# Design review: a minibinder against an Actinoplanes SH3 domain-containing protein

Target, the SH3 domain-containing protein from Actinoplanes: MRARTGAALAAITLATGGLVATTASPAAASCSHAHSFLDGYIGFISGTDAALRVGPHHTGTACRIVDRAYYGDAAQYHCYTSGSTYNGWSTWTWVYVPSLNKSGWVNDALLYGRGAVEEC

Starting binder: QKFKLMNFETQEEKKSIYKFFLYTIINQPEYAREILEAIKEEEKSVNPSPEEKKIFNELKEKALKAIQ

This is the structural model for those sequences.
Amino acid sequence: MRARTGAALAAITLATGGLVATTASPAAASCSHAHSFLDGYIGFISGTDAALRVGPHHTGTACRIVDRAYYGDAAQYHCYTSGSTYNGWSTWTWVYVPSLNKSGWVNDALLYGRGAVEEC
Amino acid sequence: QKFKLMNFETQEEKKSIYKFFLYTIINQPEYAREILEAIKEEEKSVNPSPEEKKIFNELKEKALKAIQ
């Protein structure tokens, strides 16, 4: 297994030069995060159960669950971004799960190899 | 959209790659030709193990049927 060293560091957010709330998207916009096919690694769900969500948050603004995948389900990792912290991991990967024929955000704690290595 | 094959270092990785392409062919048959061509290209660039050959051959057969 090769863990990404910078995943936790990528979650650091600093407010610089102004009020964060004045230009920040509403909480609903945090469930509409951009993604692109920057990786391509074919891994799998390594947790017992993983929600695929429309955005990279399971708490605060809990983003709607599209479907669930389970241990061993193949997943192609596209890119990662910062989101809510689950099991010590604040990075989330956009994945395609072909058995569901669906895509969504999954917390990196639940992915073999801790998700994508390319940031969205 | 091209699909890249990943390394086959562990049995879990081999199963993932097989499941990924199998279910993609089943659920998104419009990608079957792209998958077929990706497997053919990978075969040119590597000398596959006997297990990888079996996986490639089975996936190619399924992709060809889905193209029809």

Nothing here was measured; all structures and binding outcomes were computational predictions.

## 1. Phe3His/Ile17Tyr/Gln28Glu

With Phe3His/Ile17Tyr/Gln28Glu, predicted binding deteriorated relative to the starting binder, which remained the reference, meaning the best design so far and the parent of the next mutant.

In the reference, binder Phe3 in the N-terminal loop grazed target Gln76, and Ile17 in helix 1 rested on target Ile42. Gln28, just past that helix, hydrogen-bonded to target Tyr96 and Asn101. The mutant could not be placed reliably on the target. Tyrosine's bulk or the loss of glutamine's hydrogen-bond donor may have hurt, but their effects could not be separated.

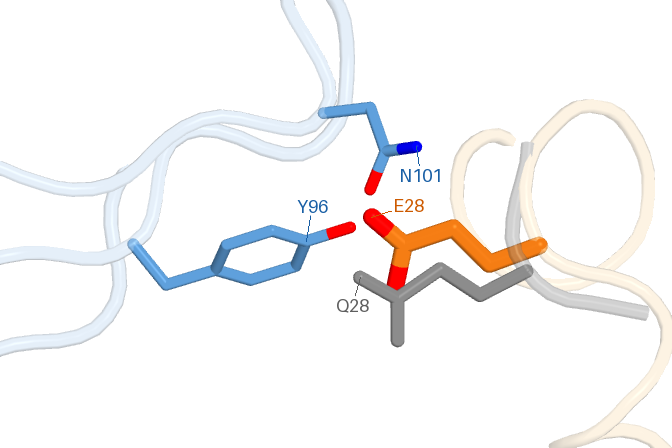
Gln28Glu is overlaid on the earlier pose beside target Tyr96 and Asn101, with the old side chain gray, the new one orange and target residues blue. These views use one predicted model apiece and draw its polar contacts as dashes; only those that persist from model to model count as bonds in the text.

## 2. Lys2Pro/Ser16Ala/Phe20Ser

Against the target, Lys2Pro/Ser16Ala/Phe20Ser was predicted to perform worse than the reference and was dropped.

Binder Lys2 had lightly brushed target Phe37. In helix 1, Ser16 had hydrogen-bonded to the backbone of target Gly43 and leaned on Phe44, while binder Phe20 covered target Ile42, Gln76, Tyr96 and Pro98. No dependable binding geometry emerged for the mutant. Losing the phenyl ring was a plausible cause, though the other edits could have contributed.

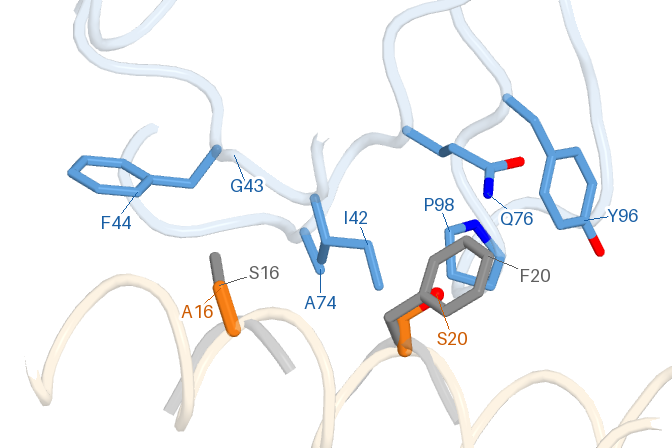
Phe20Ser and Ser16Ala are overlaid on the earlier pose near target Ile42, Gly43, Phe44, Tyr96 and Pro98.

## 3. Ser16Glu

Assessed alone, Ser16Glu underperformed the reference in predicted binding and was not kept.

The binder's small serine had fitted against target Phe44 while bonding to the Gly43 backbone. With glutamate, the binder's position became uncertain. A site so close to the target's main chain probably had little room for a longer side chain, or for the water that a carboxylate needs around it.

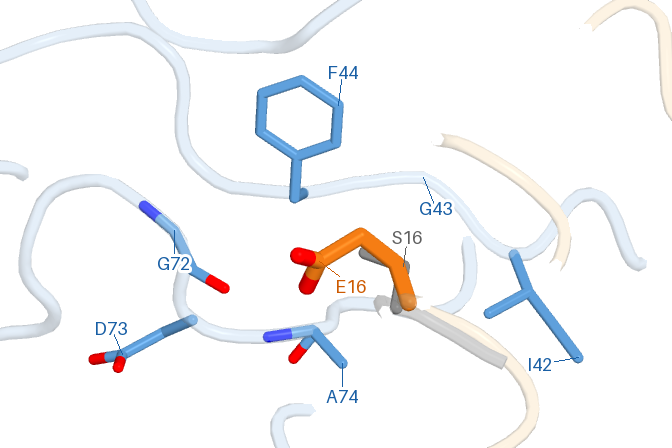
Ser16Glu is superimposed on the earlier pose near target Gly43, Phe44, Gly72 and Asp73.

## 4. Met6Glu

With Met6Glu, affinity for the target was expected to decrease, so the reference stood.

Met6, in the binder's N-terminal loop, had lain against target Tyr41. Methionine is flexible and nonpolar, and molds well to an aromatic ring. The mutant gave no trustworthy complex to inspect, but putting a charge in its place presumably cost that hydrophobic contact.

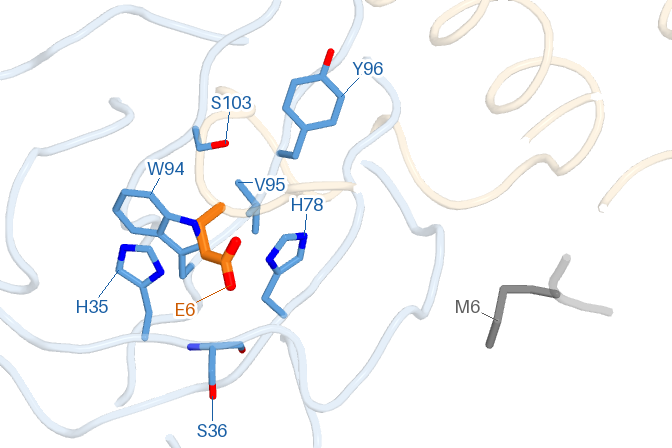
Met6Glu is overlaid on the earlier pose, with target His35, His78, Trp94 and Tyr96 among the residues drawn.

## 5. Glu12Lys/Glu13Met/Asn27Leu

Glu12Lys/Glu13Met/Asn27Leu appeared to leave predicted affinity lower, and none of these edits was carried forward.

Along binder helix 1, Glu12 had contacted target Phe44, and Glu13 had hydrogen-bonded to target Tyr41 and Tyr112. At the helix's far end, Asn27 had bonded to the backbone of target Pro98 and touched Asn101. Methionine and leucine could hardly replace those bonds, and lysine reversed a charge. The mutant's placement was unresolved, and no single edit could be blamed.

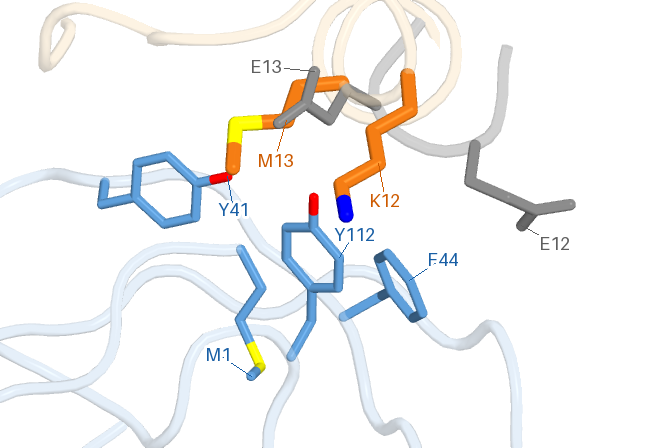
Glu13Met and Glu12Lys are laid onto the earlier pose with target Tyr41, Phe44 and Tyr112.

## 6. Phe20Ile

For Phe20Ile, computed binding deteriorated relative to the reference, and phenylalanine was retained.

The binder's ring had spanned target Ile42, Gln76, Tyr96 and Pro98, whereas the isoleucine mutant had no well-defined fit. Hydrophobicity alone therefore seemed insufficient. Isoleucine is shorter and branches close to the backbone, so it probably could not cover this patch as a broad, flat ring did.

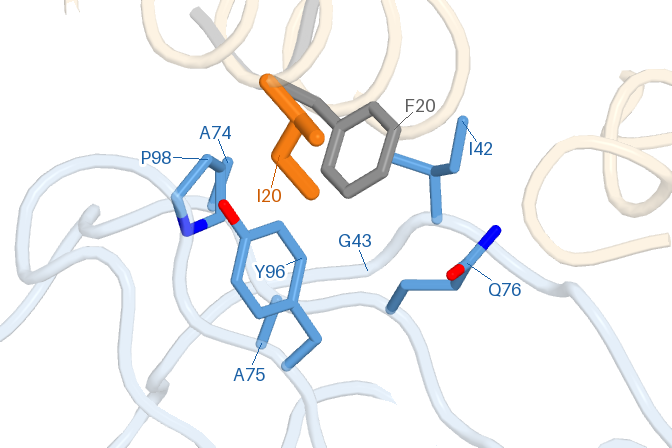
Phe20Ile is overlaid on the earlier pose among target Ile42, Ala74, Gln76, Tyr96 and Pro98.

## 7. Phe21Glu

Against the target, Phe21Glu performed worse than the reference in the predictions and was set aside.

Phe21, in binder helix 1, had joined Ile17 and Phe20 around target Ile42. The mutant's contacts could not be established. A carboxylate would likely suit this nonpolar cluster poorly, giving up hydrophobic surface and carrying a cost for burial.

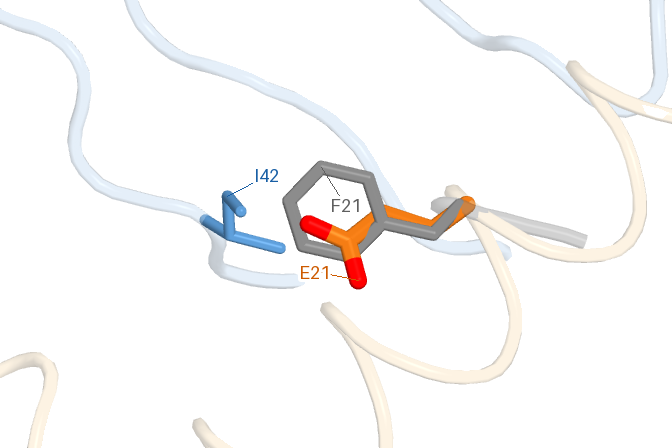
Phe21Glu is superimposed on the earlier pose next to target Ile42.

## 8. Asn27Val

On assessment, Asn27Val was predicted to underperform the reference, which stayed unchanged.

Binder Asn27 had hydrogen-bonded to the backbone of target Pro98 while resting against Asn101. Proline's backbone offers only a carbonyl acceptor, and valine's side chain has no donor for it. That loss, perhaps with valine's weak preference for helices, could explain the result, although the mutant's modelled position was too doubtful to confirm it.

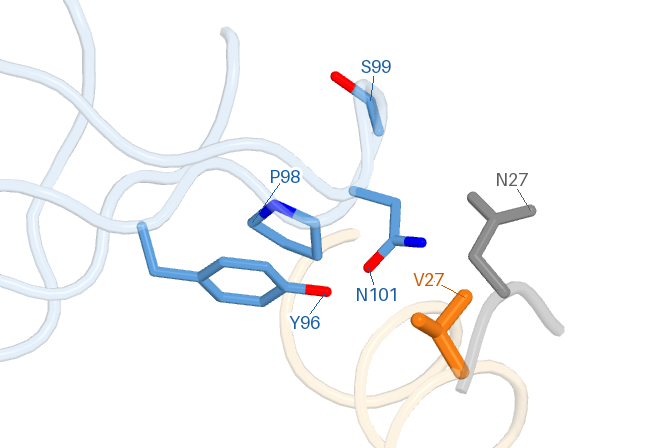
Asn27Val is shown with target Tyr96, Pro98, Ser99 and Asn101.

## 9. Phe20Asn

In the case of Phe20Asn, affinity was predicted to fall, and the edit was discarded.

Asparagine put a short polar amide where the binder's ring had reached from target Ile42 to Pro98. No convincing complex resulted. As with isoleucine, the likely problem was lost coverage, here compounded by a group that needs hydrogen-bond partners when buried.

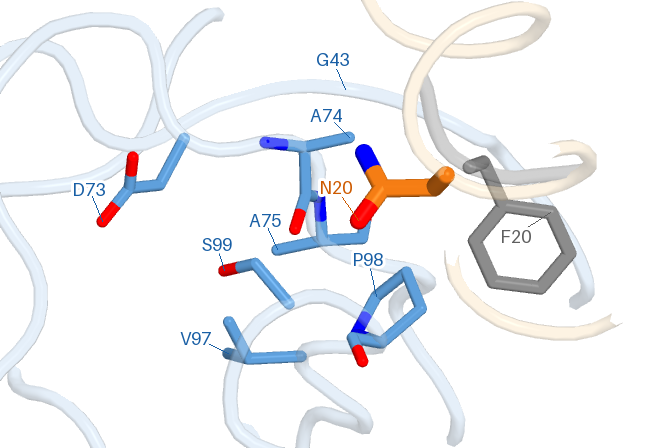
Phe20Asn is laid onto the earlier pose near target Gly43, Ala74, Val97 and Pro98.

## 10. Phe20Gln

Phe20Gln seemed to leave computed affinity lower than that of the reference, so it too was dropped.

Glutamine reaches farther than asparagine, yet it gave no reliable arrangement over target Ile42, Gln76, Tyr96 and Pro98. Taken together, the substitutions at binder position 20 suggested that the size and shape of the aromatic ring mattered.

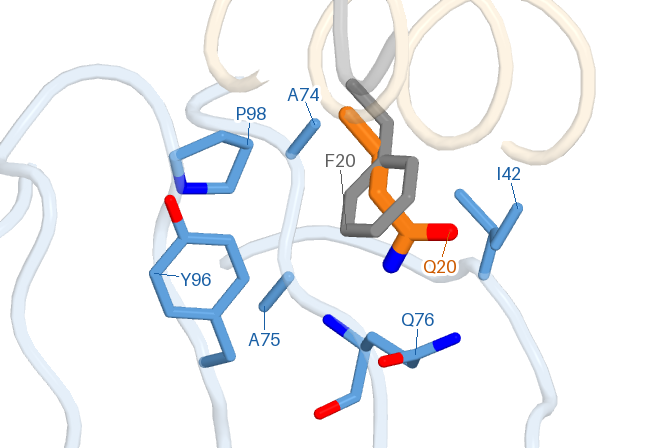
Phe20Gln is overlaid on the earlier pose with target Ile42, Gln76, Tyr96 and Pro98.

## 11. Asn27Lys

With Asn27Lys, modelled binding deteriorated relative to the reference, and asparagine stayed.

Lysine can donate hydrogen bonds, but it is long, flexible and charged, and the mutant's contacts remained uncertain. Since valine also lost ground, binder position 27 seemed to need a compact donor that could meet the backbone of target Pro98 while fitting beside Asn101.

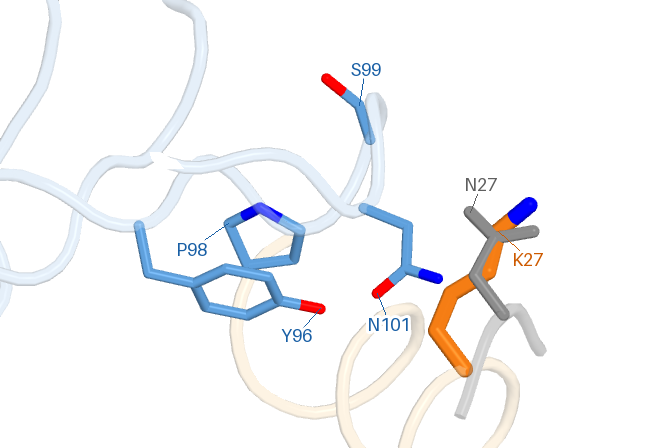
Asn27Lys is shown beside target Tyr96, Pro98, Ser99 and Asn101.

## 12. Gln1Ser/Lys4Ile/Tyr23His

Against the target, Gln1Ser/Lys4Ile/Tyr23His was computed to perform worse than the reference and was not adopted.

In the binder's N-terminal loop, Gln1 had only skimmed target Phe37, and Lys4 had done the same at target Gly40 and Ile42. Tyr23 in binder helix 1 had sat against target Pro98 and Ser99. With no credible placement for the mutant, these contacts did not reveal which edit was responsible.

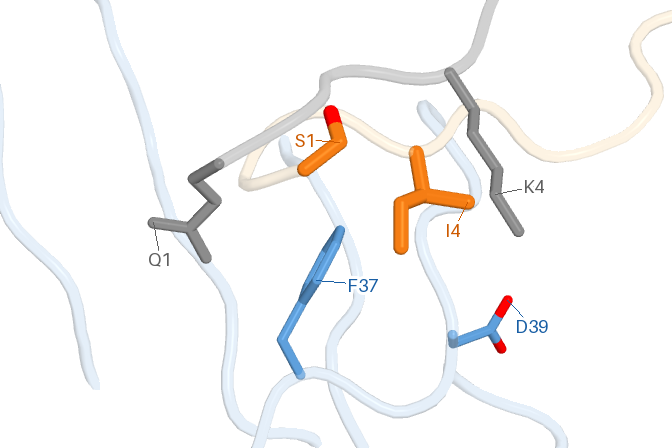
Lys4Ile and Gln1Ser are superimposed on the earlier pose near target Phe37 and Asp39.

## 13. Phe8Pro/Glu13Gln/Tyr23Asp

Assessed together, Phe8Pro/Glu13Gln/Tyr23Asp outperformed the reference in predicted binding, and this mutant became the new reference.

The binder shifted on the target. Its residue 13 gave up hydrogen bonds to target Tyr41 and Tyr112 and, as glutamine, settled against target Phe44. Binder Asp23 kept tyrosine's contact with target Pro98 and Ser99, so a ring seemed dispensable there. Loop position 8 had no consistent contact before or after.

Elsewhere, binder Phe3 gained packing against target Phe37 and Gln76, and binder Lys4 formed a main-chain hydrogen bond with target Gly40. In exchange, binder Glu12 left target Phe44, Ser16 lost its bond to target Gly43, and Ile17 left target Ile42. Proline may have stiffened the loop in a useful shape, but no mutant isolated its effect.

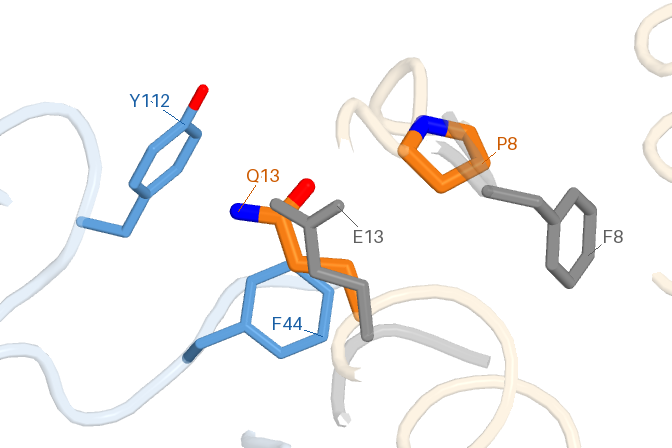
Glu13Gln and Phe8Pro are shown with target Phe44 and Tyr112, with the old binder laid onto the new pose.

## 14. Glu9Arg

With Glu9Arg, affinity for the target was expected to increase greatly, and the edit joined the reference.

Binder Glu9, in the loop before helix 1, had hydrogen-bonded to target Tyr112, whereas arginine made no lasting contact. The gains appeared nearer the N-terminus, where binder Lys2 bonded to the backbone of target Phe37 and binder Phe3 formed a main-chain bond with target Gly40. Releasing the glutamate may have let the loop lie better along the target, or the charge reversal may have helped at longer range. Direct contact by arginine did not explain the gain.

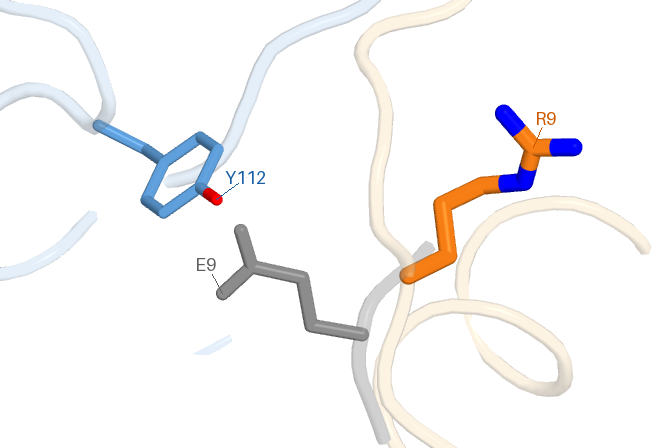
Glu9Arg is shown with target Tyr112.

## 15. Glu12Gln/Tyr18Leu/Asn57Asp

Glu12Gln/Tyr18Leu/Asn57Asp appeared to leave predicted affinity higher, and all three edits were carried forward.

Binder Glu12 had by then no regular partner on the target, and glutamine made only glancing contact with target Tyr71 and Gly72. Binder positions 18, in helix 1, and 57, in helix 3, stayed out of steady contact, while Leu5 lost its packing against target Ile42. These small changes did not account for the improvement; an effect on the binder's own fold was possible.

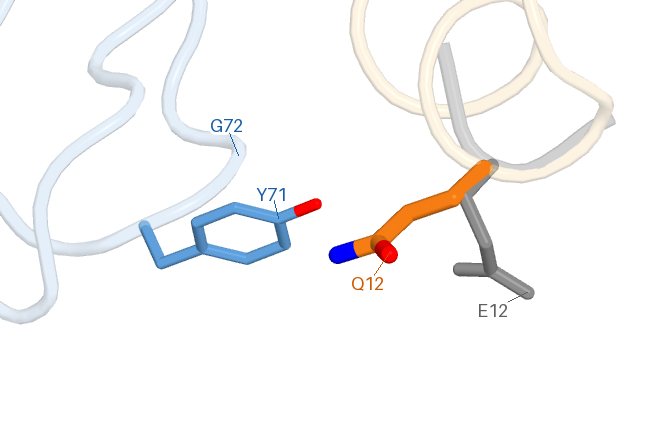
Glu12Gln is shown near target Tyr71 and Gly72.

## 16. Lys2Trp/Met6Ile/Gln12Val

For Lys2Trp/Met6Ile/Gln12Val, predicted binding deteriorated sharply relative to the reference, and the mutant was rejected.

Binder Met6 had nestled among target Tyr41, Ile42, Tyr77 and Tyr112. Isoleucine kept Tyr41 and Tyr112 but no longer reached Ile42 or Tyr77, and the backbone of binder Pro8 lost a hydrogen bond to target Tyr112. Binder Trp2 met target Phe37 as lysine had, and Val12 still just brushed target Tyr71 and Gly72. The loss of methionine's long, unbranched reach was thus the likeliest cause, though Met6Ile was never tried alone.

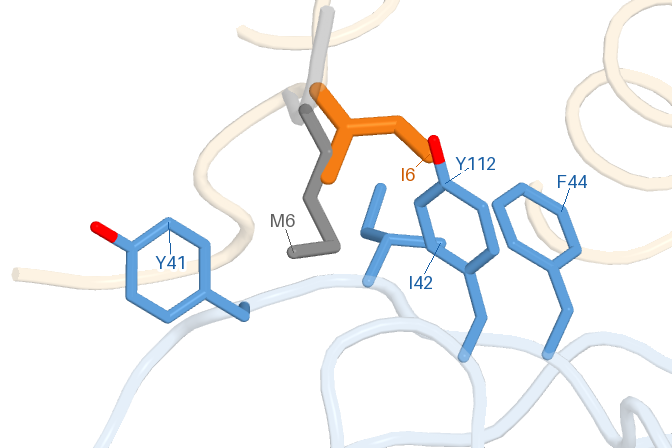
Met6Ile is shown with target Tyr41, Ile42, Phe44 and Tyr112, with the old binder laid onto the new pose.

## 17. Ile35Leu

Against the target, Ile35Leu was predicted to perform better than the reference and replaced it.

Neither side chain at this position in binder helix 2 contacted the target consistently, and binder Phe3 lost its packing against target Gln76. The interface therefore offered no clear explanation. Leucine generally suits helices better than isoleucine and may have improved the binder's internal packing.

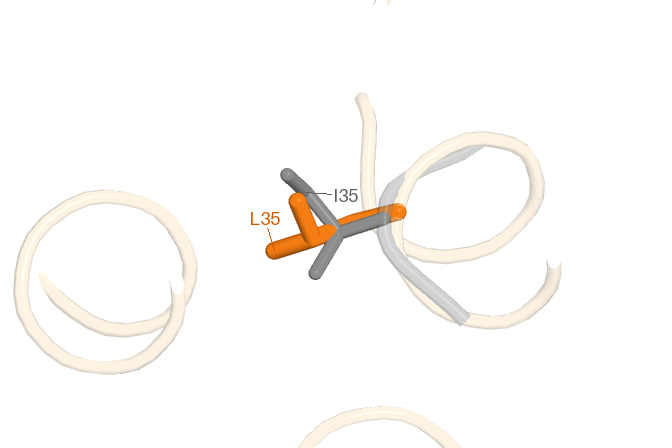
Ile35Leu is shown with no target residue close enough to be drawn.

## 18. Phe3Tyr/Leu5Arg/Ser16Glu

When assessed, Phe3Tyr/Leu5Arg/Ser16Glu underperformed the reference by a wide margin in predicted binding and was discarded.

Binder Phe3 had rested on target Ile42, with binder Leu5 at the fringe of target Tyr41 and Ile42. Binder Ser16 had touched target Phe44 and bonded to the Gly72 backbone. The mutant could not be positioned with any certainty. Ser16Glu was a suspect, having hurt alone in the earlier pose, but adding a hydroxyl and a positive charge near nonpolar Ile42 may also have been costly.

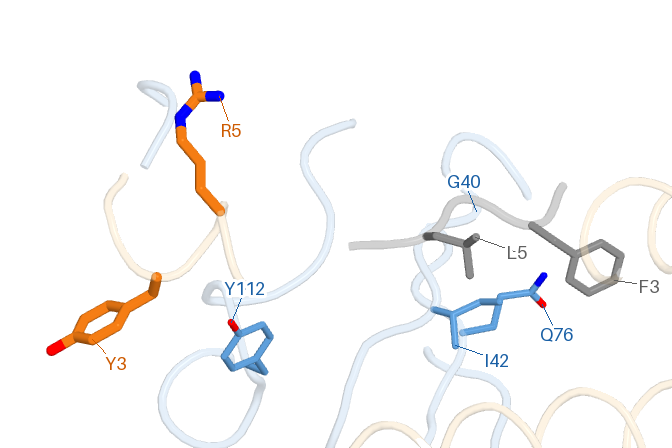
Leu5Arg and Phe3Tyr are overlaid on the earlier pose with target Gly40, Ile42, Gln76 and Tyr112.

## The best design and what the predictions favored

Mutant 17 was the best overall and was predicted to bind far better than the starting binder. It carried Phe8Pro/Glu9Arg/Glu12Gln/Glu13Gln/Tyr18Leu/Tyr23Asp/Ile35Leu/Asn57Asp.

Final binder: QKFKLMNPRTQQQKKSILKFFLDTIINQPEYARELLEAIKEEEKSVNPSPEEKKIFDELKEKALKAIQ

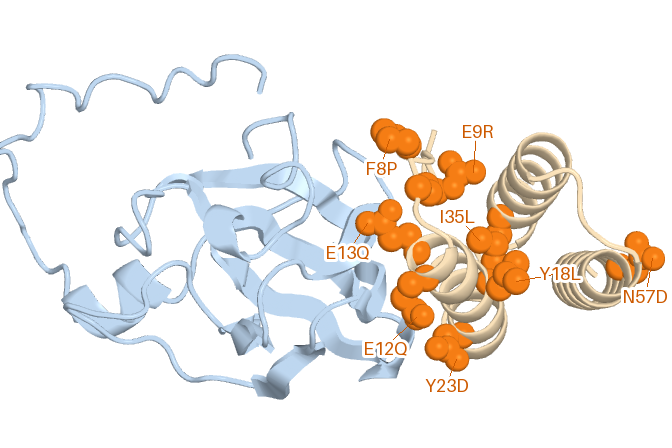
The whole final complex is shown with the target pale blue, the binder pale orange and side chains that differ from the start as orange spheres.

The predictions favored an N-terminal loop lying along the target's main chain. Binder Lys4 paired its backbone with target Gly40 and Ile42, while the backbones of binder Lys2 and Pro8 bonded to target Gln76 and Tyr112, respectively. Packing completed this segment, with Lys2 against target Phe37, Phe3 against target Ile42, and a long, flexible, nonpolar Met6 among target Tyr41, Ile42, Tyr77 and Tyr112.

On binder helix 1, they favored aromatic Phe20 over target Ile42, Ala74, Gln76 and Pro98, and compact hydrogen-bonding side chains facing the target's backbone: Ser16 at target Gly72 and Asn27 at target Pro98. Binder Gln13, Ser16 and Ile17 gathered around target Phe44, Asp23 met target Pro98 and Ser99, and Gln28, just beyond the helix, rested on target Tyr96.

The predictions disfavored glutamate at binder positions 6, 16 and 21, smaller nonaromatic residues at 20, and valine or lysine at 27, with isoleucine at 6 also suspect. Every improved mutant kept Met6, Ser16, Phe20, Phe21 and Asn27. The favored approach was to preserve those side chains and vary the positions that may shape how they are presented, as with arginine at loop position 9 and leucine at position 35 in helix 2.